Side-chain replacements in a nanobody designed against a RidA family protein

The binder covers a largely helical surface on a RidA family protein from Betaproteobacteria, where small nonpolar side chains lie between charged ones. No design described here has been made or assayed, and all structures and binding outcomes are computed.

Target sequence: MGVVAPGSRLVFVAGQGGETEDGRLPPDFSGQARQALANLCVALAAAGAEPADVVKLTVLIVDHDETRLRVLGEALDRVWGAAMKPTCTLIPVPRLALDGMLFEVEALAALPA

Starting nanobody: QVQLVESGGGLVQAGGSLRLSCAASGRTSSILVTGWFRQAPGKEREIVGAIFNILDDTYYADSVRGRVTISRDYAQNTVYLQMNSLKPEDTAVYYCAAGTTYNRALVSDPSNYKYWGQGTQVTVSS

Computed backbone of the complex, before any changes:
């Protein structure tokens, strides 16, 4: 459960796909998931936030199955480790905005007043 | 909230090798970059290299490129700095540092790092 203190500043991070800096997509799900989380962390830093400030994640996965669930868990562990992860909703979707996209993540973070 | 402990320092002859360890404990959950810095007497603290969590990519300062390797052990929460072909000018106190933001442009800037170890001495004799 995530609870936001009174007076907090909210940061809404738009959905991040797995595009590399040059705009290409890794060919595999694991590569896209890790790249999307790296992109999320870049966006958080630009707003003055860090992963510990995130209170909610929403992930969108094309062709979801339990193998991809395990891959998601491993990717989240690279960001949050063994500590308490943000609340997270996983939504299987038929496709994402662009052909070849397999993974997208959006986040809500809260910064102290 | 995060403690970093360096180990593996010591005296080594020029041309030798040494592996430093940085063990992290406490609230390690948001560490996204681990950097190795060094400070020689009378000099400013300077980056040696860094490793980023998510993609495992690395950065190395030009002064050590080709002679050092940074790796990590996720199970032990430990980052290693392997130094080879050591030179007397590598003599310094080596510091492990951890950052909680993912900002590659600031990898060399000590202000990008929130947590610091106490340092371990490396002395390279000629």
């Amino acid at each position: 459960m995530g609870v936001v203190a009174p007076g907090s500043r909210l940061v809404f991070v738009a959905g991040q796909g797995g595009e590399t800096e040059d705009g290409r997509l890794p060919p595999d799900f694991s590569g896209q998931a890790r790249q999307a989380l790296a992109n999320l962390c870049v966006a958080l830093a630009a707003a003055g936030a860090e992963p510990a400030d995130v209170v909610k994640l929403t992930v969108l996965i094309v062709d979801h199955d339990e193998t991809r669930l395990r891959v998601l868990g491993e990717a989240l562990d690279r960001v949050w480790g063994a500590a308490m992860k943000p609340t997270c909703t996983l939504i299987p979707v038929p496709r994402l905005a662009l052909d070849g996209m397999l993974f997208e993540v959006e986040a809500l973070a809260a910064l102290p007043a | 909230q995060v403690q970093l402990v360096e180990s593996g320092g010591g005296l080594v002859q020029a041309g030798g090798s040494l592996r430093l360890s940085c063990a992290a404990s406490g609230r390690t959950s948001s560490i996204l970059v681990t950097g190795w810095f060094r400070q020689a007497p009378g000099k400013e603290r300077e980056i040696v290299g860094a490793i980023f969590n998510i993609l495992d990519d690395t950065y190395y300062a030009d002064s050590v490129r080709g002679r050092v390797t940074i790796s990590r052990d996720y199970a032990q929460n430990t980052v290693y700095l392997q130094m080879n072909s050591l030179k007397p000018e590598d003599t310094a106190v080596y510091y492990c540092a951890a950052g909680t933001t993912y900002n590659r442009a600031l990898v060399s800037d000590p202000s990008n790092y929130k947590y610091w170890g106490q340092g371990t001495q490396v002395t390279v004799s000629s």

Numbering is sequential along each chain and follows no antibody scheme. The target's nonpolar patch includes Ala38, Cys41, Val42 and Val79, bordered by Arg34, Glu50 and Arg78. The starting binder covers it with Leu32 from CDR1, Ile54 and Leu55 from CDR2, and Tyr102 from CDR3, while its Asp56 forms a salt bridge with the target's Arg78. Each round applies replacements to the template, the best design so far, and is judged against it.

Round 1 combines L32F in CDR1 with T101P in CDR3, and predicted affinity decreases. In the template, Leu32 rests against the target's Cys41, Pro51 and Val79, while Thr101 only grazes Ala45 and Glu50. The variant has no reliable placement on the target, so neither the larger side chain nor the stiffer loop can be singled out.

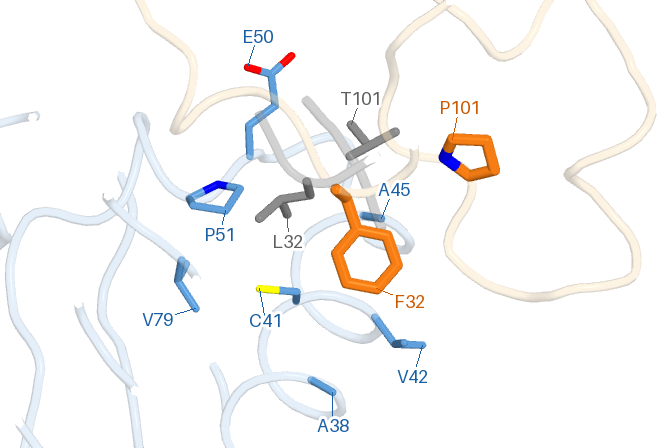
L32F and T101P near the target's Cys41, Ala45, Glu50 and Val79, with old side chains gray, new ones orange and target residues blue. These views use one predicted model apiece and draw its polar contacts as dashes; the text goes by what most predictions agree on, which may be fewer bonds.

Round 2 introduces S29T, T101P and Y102H, and the design ranks about the same. The binder shifts on the surface. Ser29 in CDR1 lay against the target's Trp80 and Ala83, whereas Thr29 hydrogen-bonds to Glu50 and the Ala52 backbone and contacts Pro51 and Trp80. The binder's Arg27 gains salt bridges to the target's Glu50 and Asp53. However, His102 gives up most of the tyrosine's contact with Ala38, Cys41 and Val42, Pro101 makes no lasting contact, and the binder's Thr100 loses its hydrogen bond to Glu50. Gains and losses apparently cancel, and the template stays.

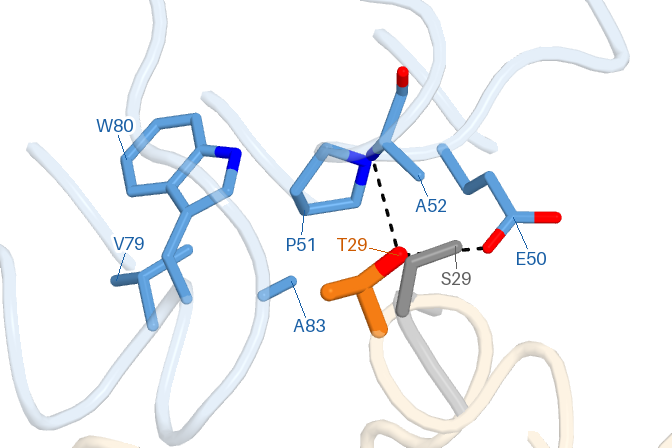
S29T near the target's Glu50, Pro51, Ala52 and Trp80, with the old binder superposed on the new pose.

With L32F, I54V and T101P, round 3 is predicted to bind far worse. Ile54 had covered the target's Arg34, Ala38, Cys41 and Val79, and valine is one carbon shorter. This is the only difference from round 1, so the shortening appears unhelpful in this background, although the complex is too uncertain to show why.

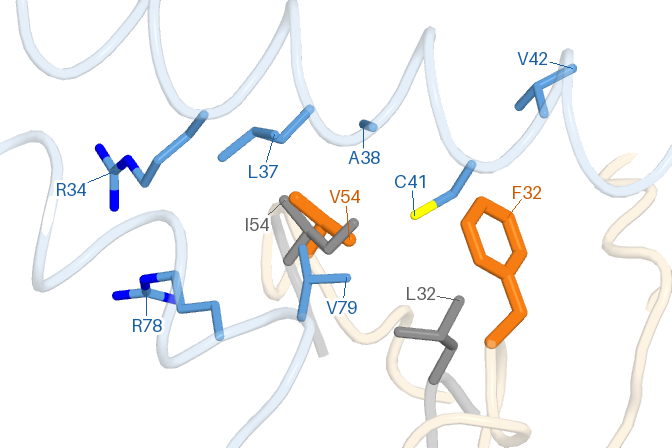
I54V and L32F with the target's Arg34, Ala38, Cys41, Val42 and Val79.

Round 4 makes S29T, L32F and Y102H, and predicted affinity increases greatly. The binder shifts, and Thr29 and Arg27 form the polar links around the target's Glu50 seen in round 2. Leu32 had faced Cys41, Pro51 and Val79, but Phe32 lies along the helix on Cys41, Val42 and Ala45. His102 retains only Val42. The phenyl ring plausibly covers nonpolar surface that Tyr102 vacates, which would explain why it fares better here than in rounds 1 and 3, though those also carried Pro101. All three replacements enter the template.

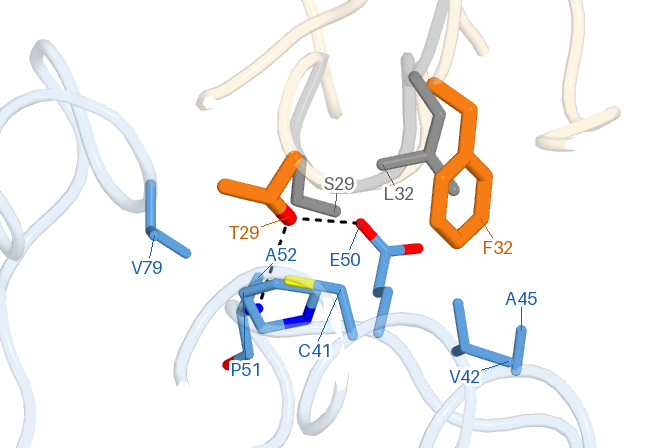
S29T and L32F near the target's Cys41, Val42, Ala45 and Glu50, with the old binder superposed on the new pose.

F32R and D56Y, in round 5, leave the binder much less likely to bind, by the model. No dependable complex emerges. Arginine brings a charge to the position facing the target's Cys41, Val42 and Ala45, and tyrosine removes the charge that paired with Arg78. Either mismatch could account for the loss.

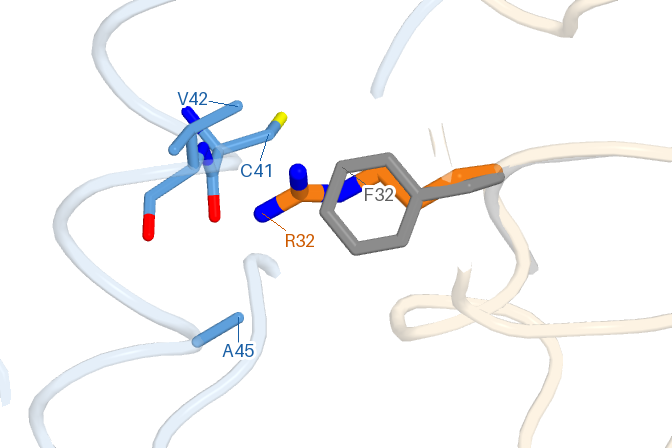
F32R beside the target's Cys41, Val42 and Ala45, with the variant superposed on the earlier design's pose.

Round 6 applies F32V, I54V and L55F, which together are predicted to diminish binding sharply. Both valines shorten side chains that reached the target's Cys41, and a rigid ring replaces the leucine lying against Arg34, Gln35 and Ala38. The binder's position is unresolved, but the result suggests that nonpolar character is insufficient without a suitable shape.

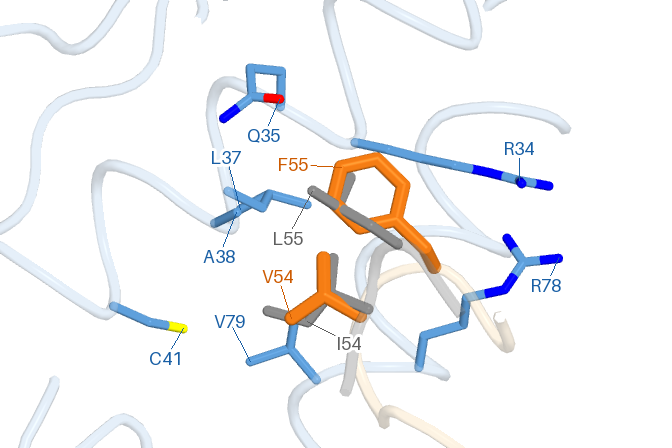
I54V and L55F with the target's Arg34, Gln35, Ala38 and Val79.

Pairing F32D with L55F in round 7 gives a design that ranks far worse, again without a trustworthy pose. Aspartate is short and costly to strip of water, so it is probably a poor substitute for a ring on the target's Cys41, Val42 and Ala45. The contribution of Phe55 cannot be separated from it.

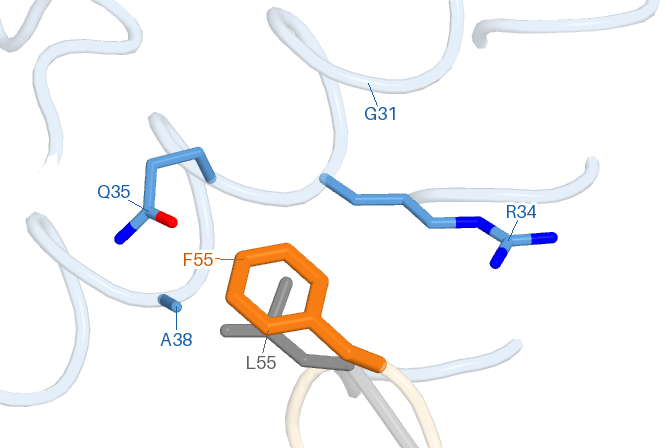
L55F near the target's Arg34, Gln35 and Ala38, with the variant superposed on the earlier design's pose.

In round 8, S30K and I54V bring a large decrease in predicted affinity. Lys30 in CDR1 keeps the serine's contact and backbone hydrogen bond with the target's Glu50, but adds no salt bridge. Val54 releases Arg34 and Cys41, picks up Leu37, and stays on Ala38 and Val79. These modest changes do not explain the size of the drop.

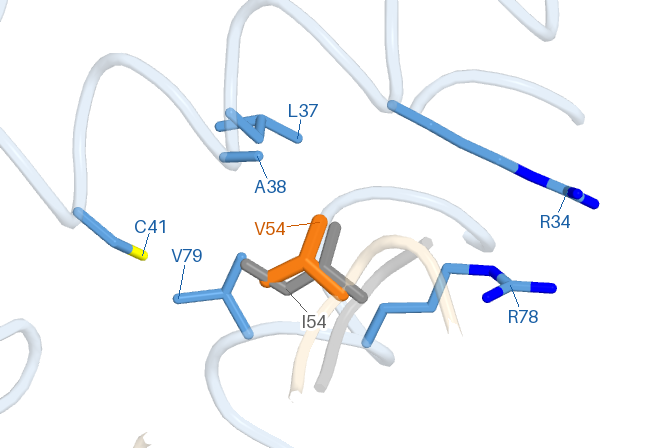
I54V among the target's Arg34, Leu37, Ala38, Cys41 and Val79.

The round 9 variant, S30T with F32W, is predicted to bind much worse. Thr30 still touches the target's Glu50 but lacks the serine's backbone hydrogen bond, and Trp32 keeps Cys41 and Val42 while losing Ala45. The binder's Thr29 also comes away from Ala52 and Trp80. The added bulk at one or both positions seems to unseat CDR1.

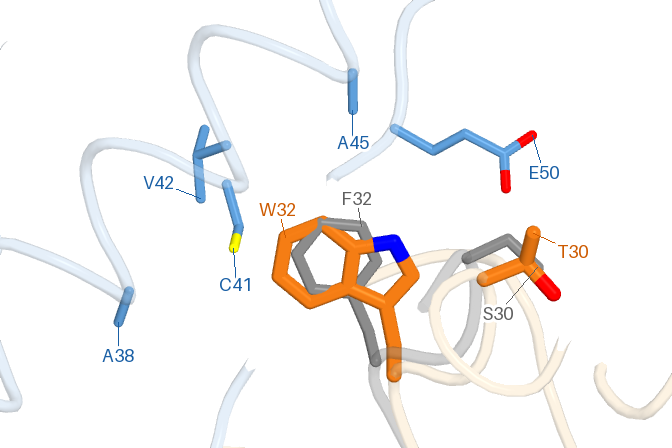
F32W and S30T with the target's Cys41, Val42, Ala45 and Glu50.

Round 10 tests R27W, S30R and I54V, and the design ranks far worse. Tryptophan cannot reproduce the salt bridges from Arg27 to the target's Glu50 and Asp53, and an arginine at binder position 30 evidently does not rescue the design. With no reliable structure, the lost charge pairing is only one possible cause.

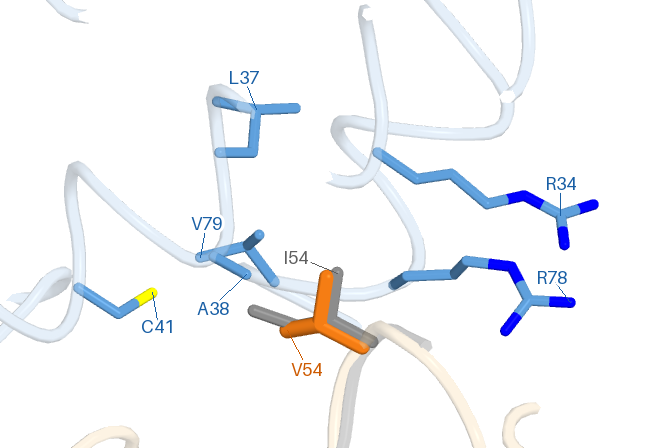
I54V beside the target's Leu37, Ala38, Arg78 and Val79.

Round 11 couples I54V with A105G in CDR3, and the pair is predicted to boost binding. Val54 exchanges the target's Cys41 for Leu37 while retaining Arg34, Ala38, Val79 and the backbone hydrogen bond to Arg78. The binder's framework also engages: Arg72 hydrogen-bonds to the Arg78 backbone, and Tyr74 meets the target's Asp77. Neither alanine nor glycine at binder position 105 makes steady contact, so any effect there is presumably through loop flexibility. Given the earlier results with Val54, its value appears to depend on the accompanying residues. Both replacements are carried forward.

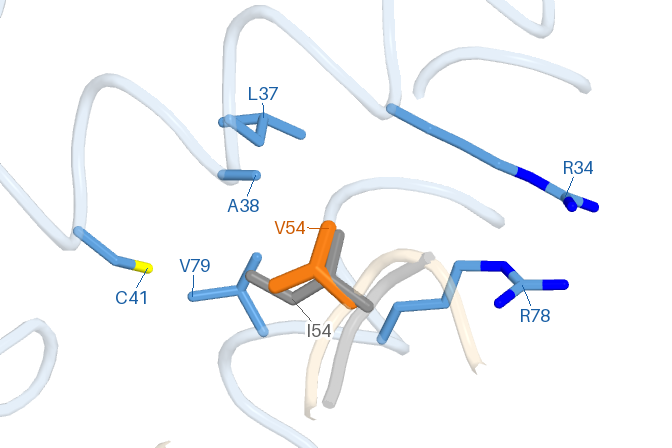
I54V with the target's Arg34, Leu37, Ala38, Arg78 and Val79.

After F52H in CDR2 and T101P in round 12, the binder is more likely to bind, by the model. Thr101 had no stable contact, whereas Pro101 sets its nonpolar ring on the target's Cys41, Val42 and Ala45. The binder's Phe32 trades Ala45 for Ala38, His102 leaves Val42, and Tyr74 gains a main-chain hydrogen bond with the target's Ala82. His52, replacing a phenylalanine with no steady contact, merely brushes Ala38. The proline offers the more direct explanation, but it is not tested alone and made no such contact in round 2, so its fit probably depends on the surrounding loops. This variant becomes the template.

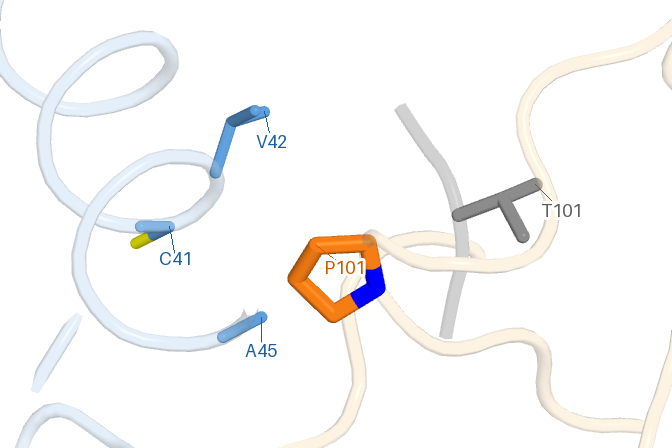
T101P at the target's Cys41, Val42 and Ala45, with the old binder superposed on the new pose.

Round 13 makes V54Y and D56E, and predicted affinity decreases steeply. Glu56 preserves the salt bridge to the target's Arg78, while Tyr54 trades Leu37 for Cys41. Elsewhere, the binder's Phe32 leaves Ala38, Leu55 loses a backbone hydrogen bond to Arg34, and framework Asn77 loses its bond to the Ala82 backbone. A bulky ring or a longer acid may push the neighboring residues out of place.

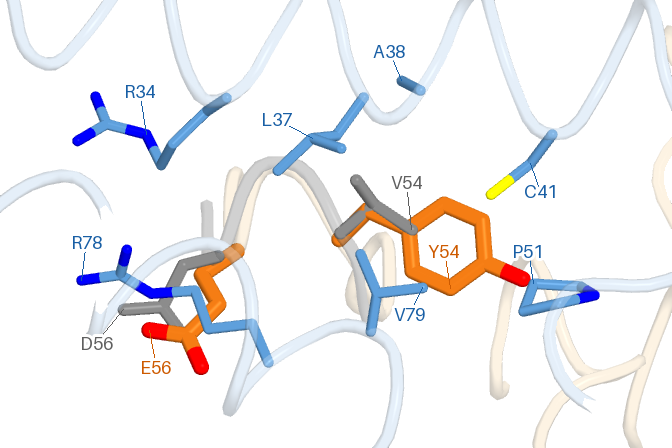
V54Y and D56E with the target's Leu37, Ala38, Cys41, Arg78 and Val79.

R27L and P101D, in round 14, are predicted to diminish binding severely. Leu27 hardly reaches the target's Glu50 and cannot pair with it or with Asp53 as arginine did. Asp101 abandons the proline's place on Cys41, Val42 and Ala45, and the binder's Phe32 loses Ala38 and Val42. His102 regains Val42, apparently little compensation for losses at both the acidic edge and the nonpolar center.

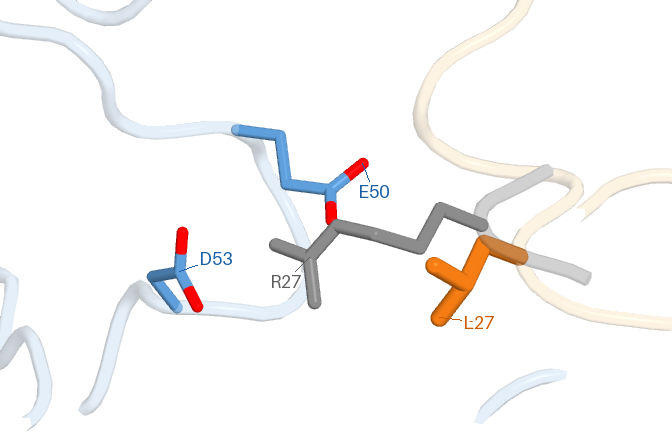
R27L near the target's Glu50 and Asp53.

Round 15 introduces S30K and D56W, and the variant is predicted to bind worse. Lys30 again only reproduces the serine's contacts with the target's Glu50. Trp56 still lies against Arg78 but cannot form the aspartate's salt bridge. The backbone of the binder's Val54 and Leu55 gains hydrogen bonds to Arg78, perhaps softening that loss, while the bonds from Leu55 to Arg34 and from Asn77 to Ala82 disappear.

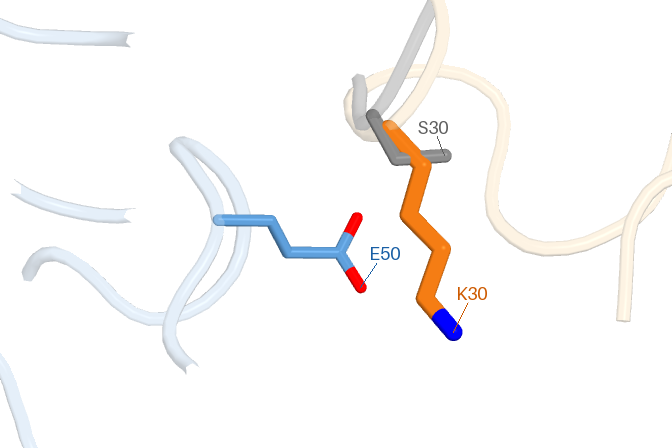
S30K beside the target's Glu50.

Round 16 restores two starting residues through V54I and H102Y, and the design ranks far worse. Ile54 keeps the valine's contacts and adds the target's Cys41, and Tyr102 touches Ala45 and hydrogen-bonds to its backbone just as histidine does. The binder's Asn77 loses its bond to Ala82, and its Arg104 leaves Val42. The larger residues may fit the rearranged interface poorly, but the contacts explain little of so large a decline.

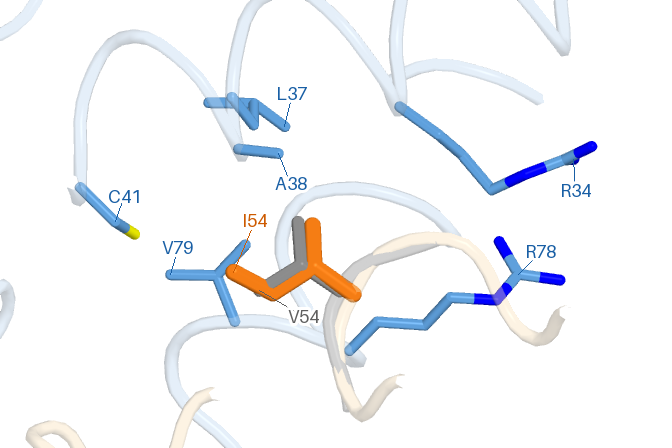
V54I among the target's Leu37, Ala38, Cys41 and Val79.

The best design overall is the round 12 template, which carries S29T, L32F, F52H, I54V, T101P, Y102H and A105G. It is predicted to bind far better than the starting nanobody, and its interface is modelled with confidence.

Final sequence: QVQLVESGGGLVQAGGSLRLSCAASGRTTSIFVTGWFRQAPGKEREIVGAIHNVLDDTYYADSVRGRVTISRDYAQNTVYLQMNSLKPEDTAVYYCAAGTPHNRGLVSDPSNYKYWGQGTQVTVSS

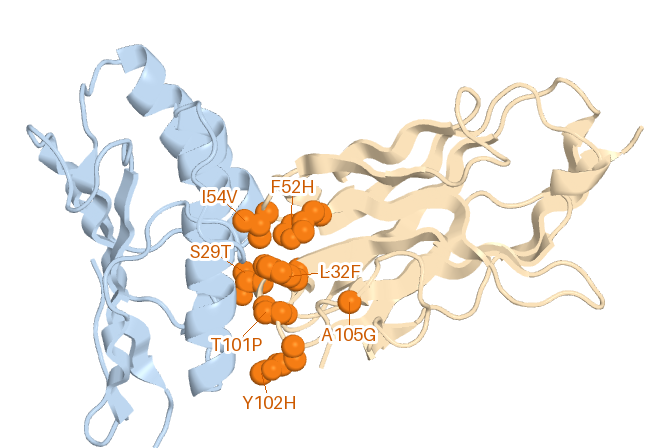
The whole final complex, with the target pale blue, the binder pale orange and side chains that differ from the start as orange spheres.

The predictions favor closely fitted nonpolar side chains over the center of this site. Phe32 and Pro101 share the target's helix face from Ala38 to Ala45, Val54 sits on Leu37, Ala38 and Val79, and Leu55 lies along Arg34, Gln35 and Ala38. At the edges they favor complementary charges: the binder's Arg27 against the target's Glu50 and Asp53, Asp56 against Arg78, and Arg104 against Glu21. Small polar residues, Thr29 and Ser30, hydrogen-bond around Glu50, and His102 bonds to the Ala45 backbone. The binder's framework residues Arg72, Tyr74 and Asn77 add hydrogen bonds at the target's Arg78 and Ala82.

The predictions argue against charge at binder positions 32 and 101, loss of charge at 27 or 56, larger side chains at 30, tryptophan or valine at 32, and aromatic rings at 54 or 55. Each preference is inferred from combined replacements. Phe32, Val54 and Pro101 all appear in poorly ranked variants as well as in the best one, so the model appears to favor them only alongside suitable neighbors.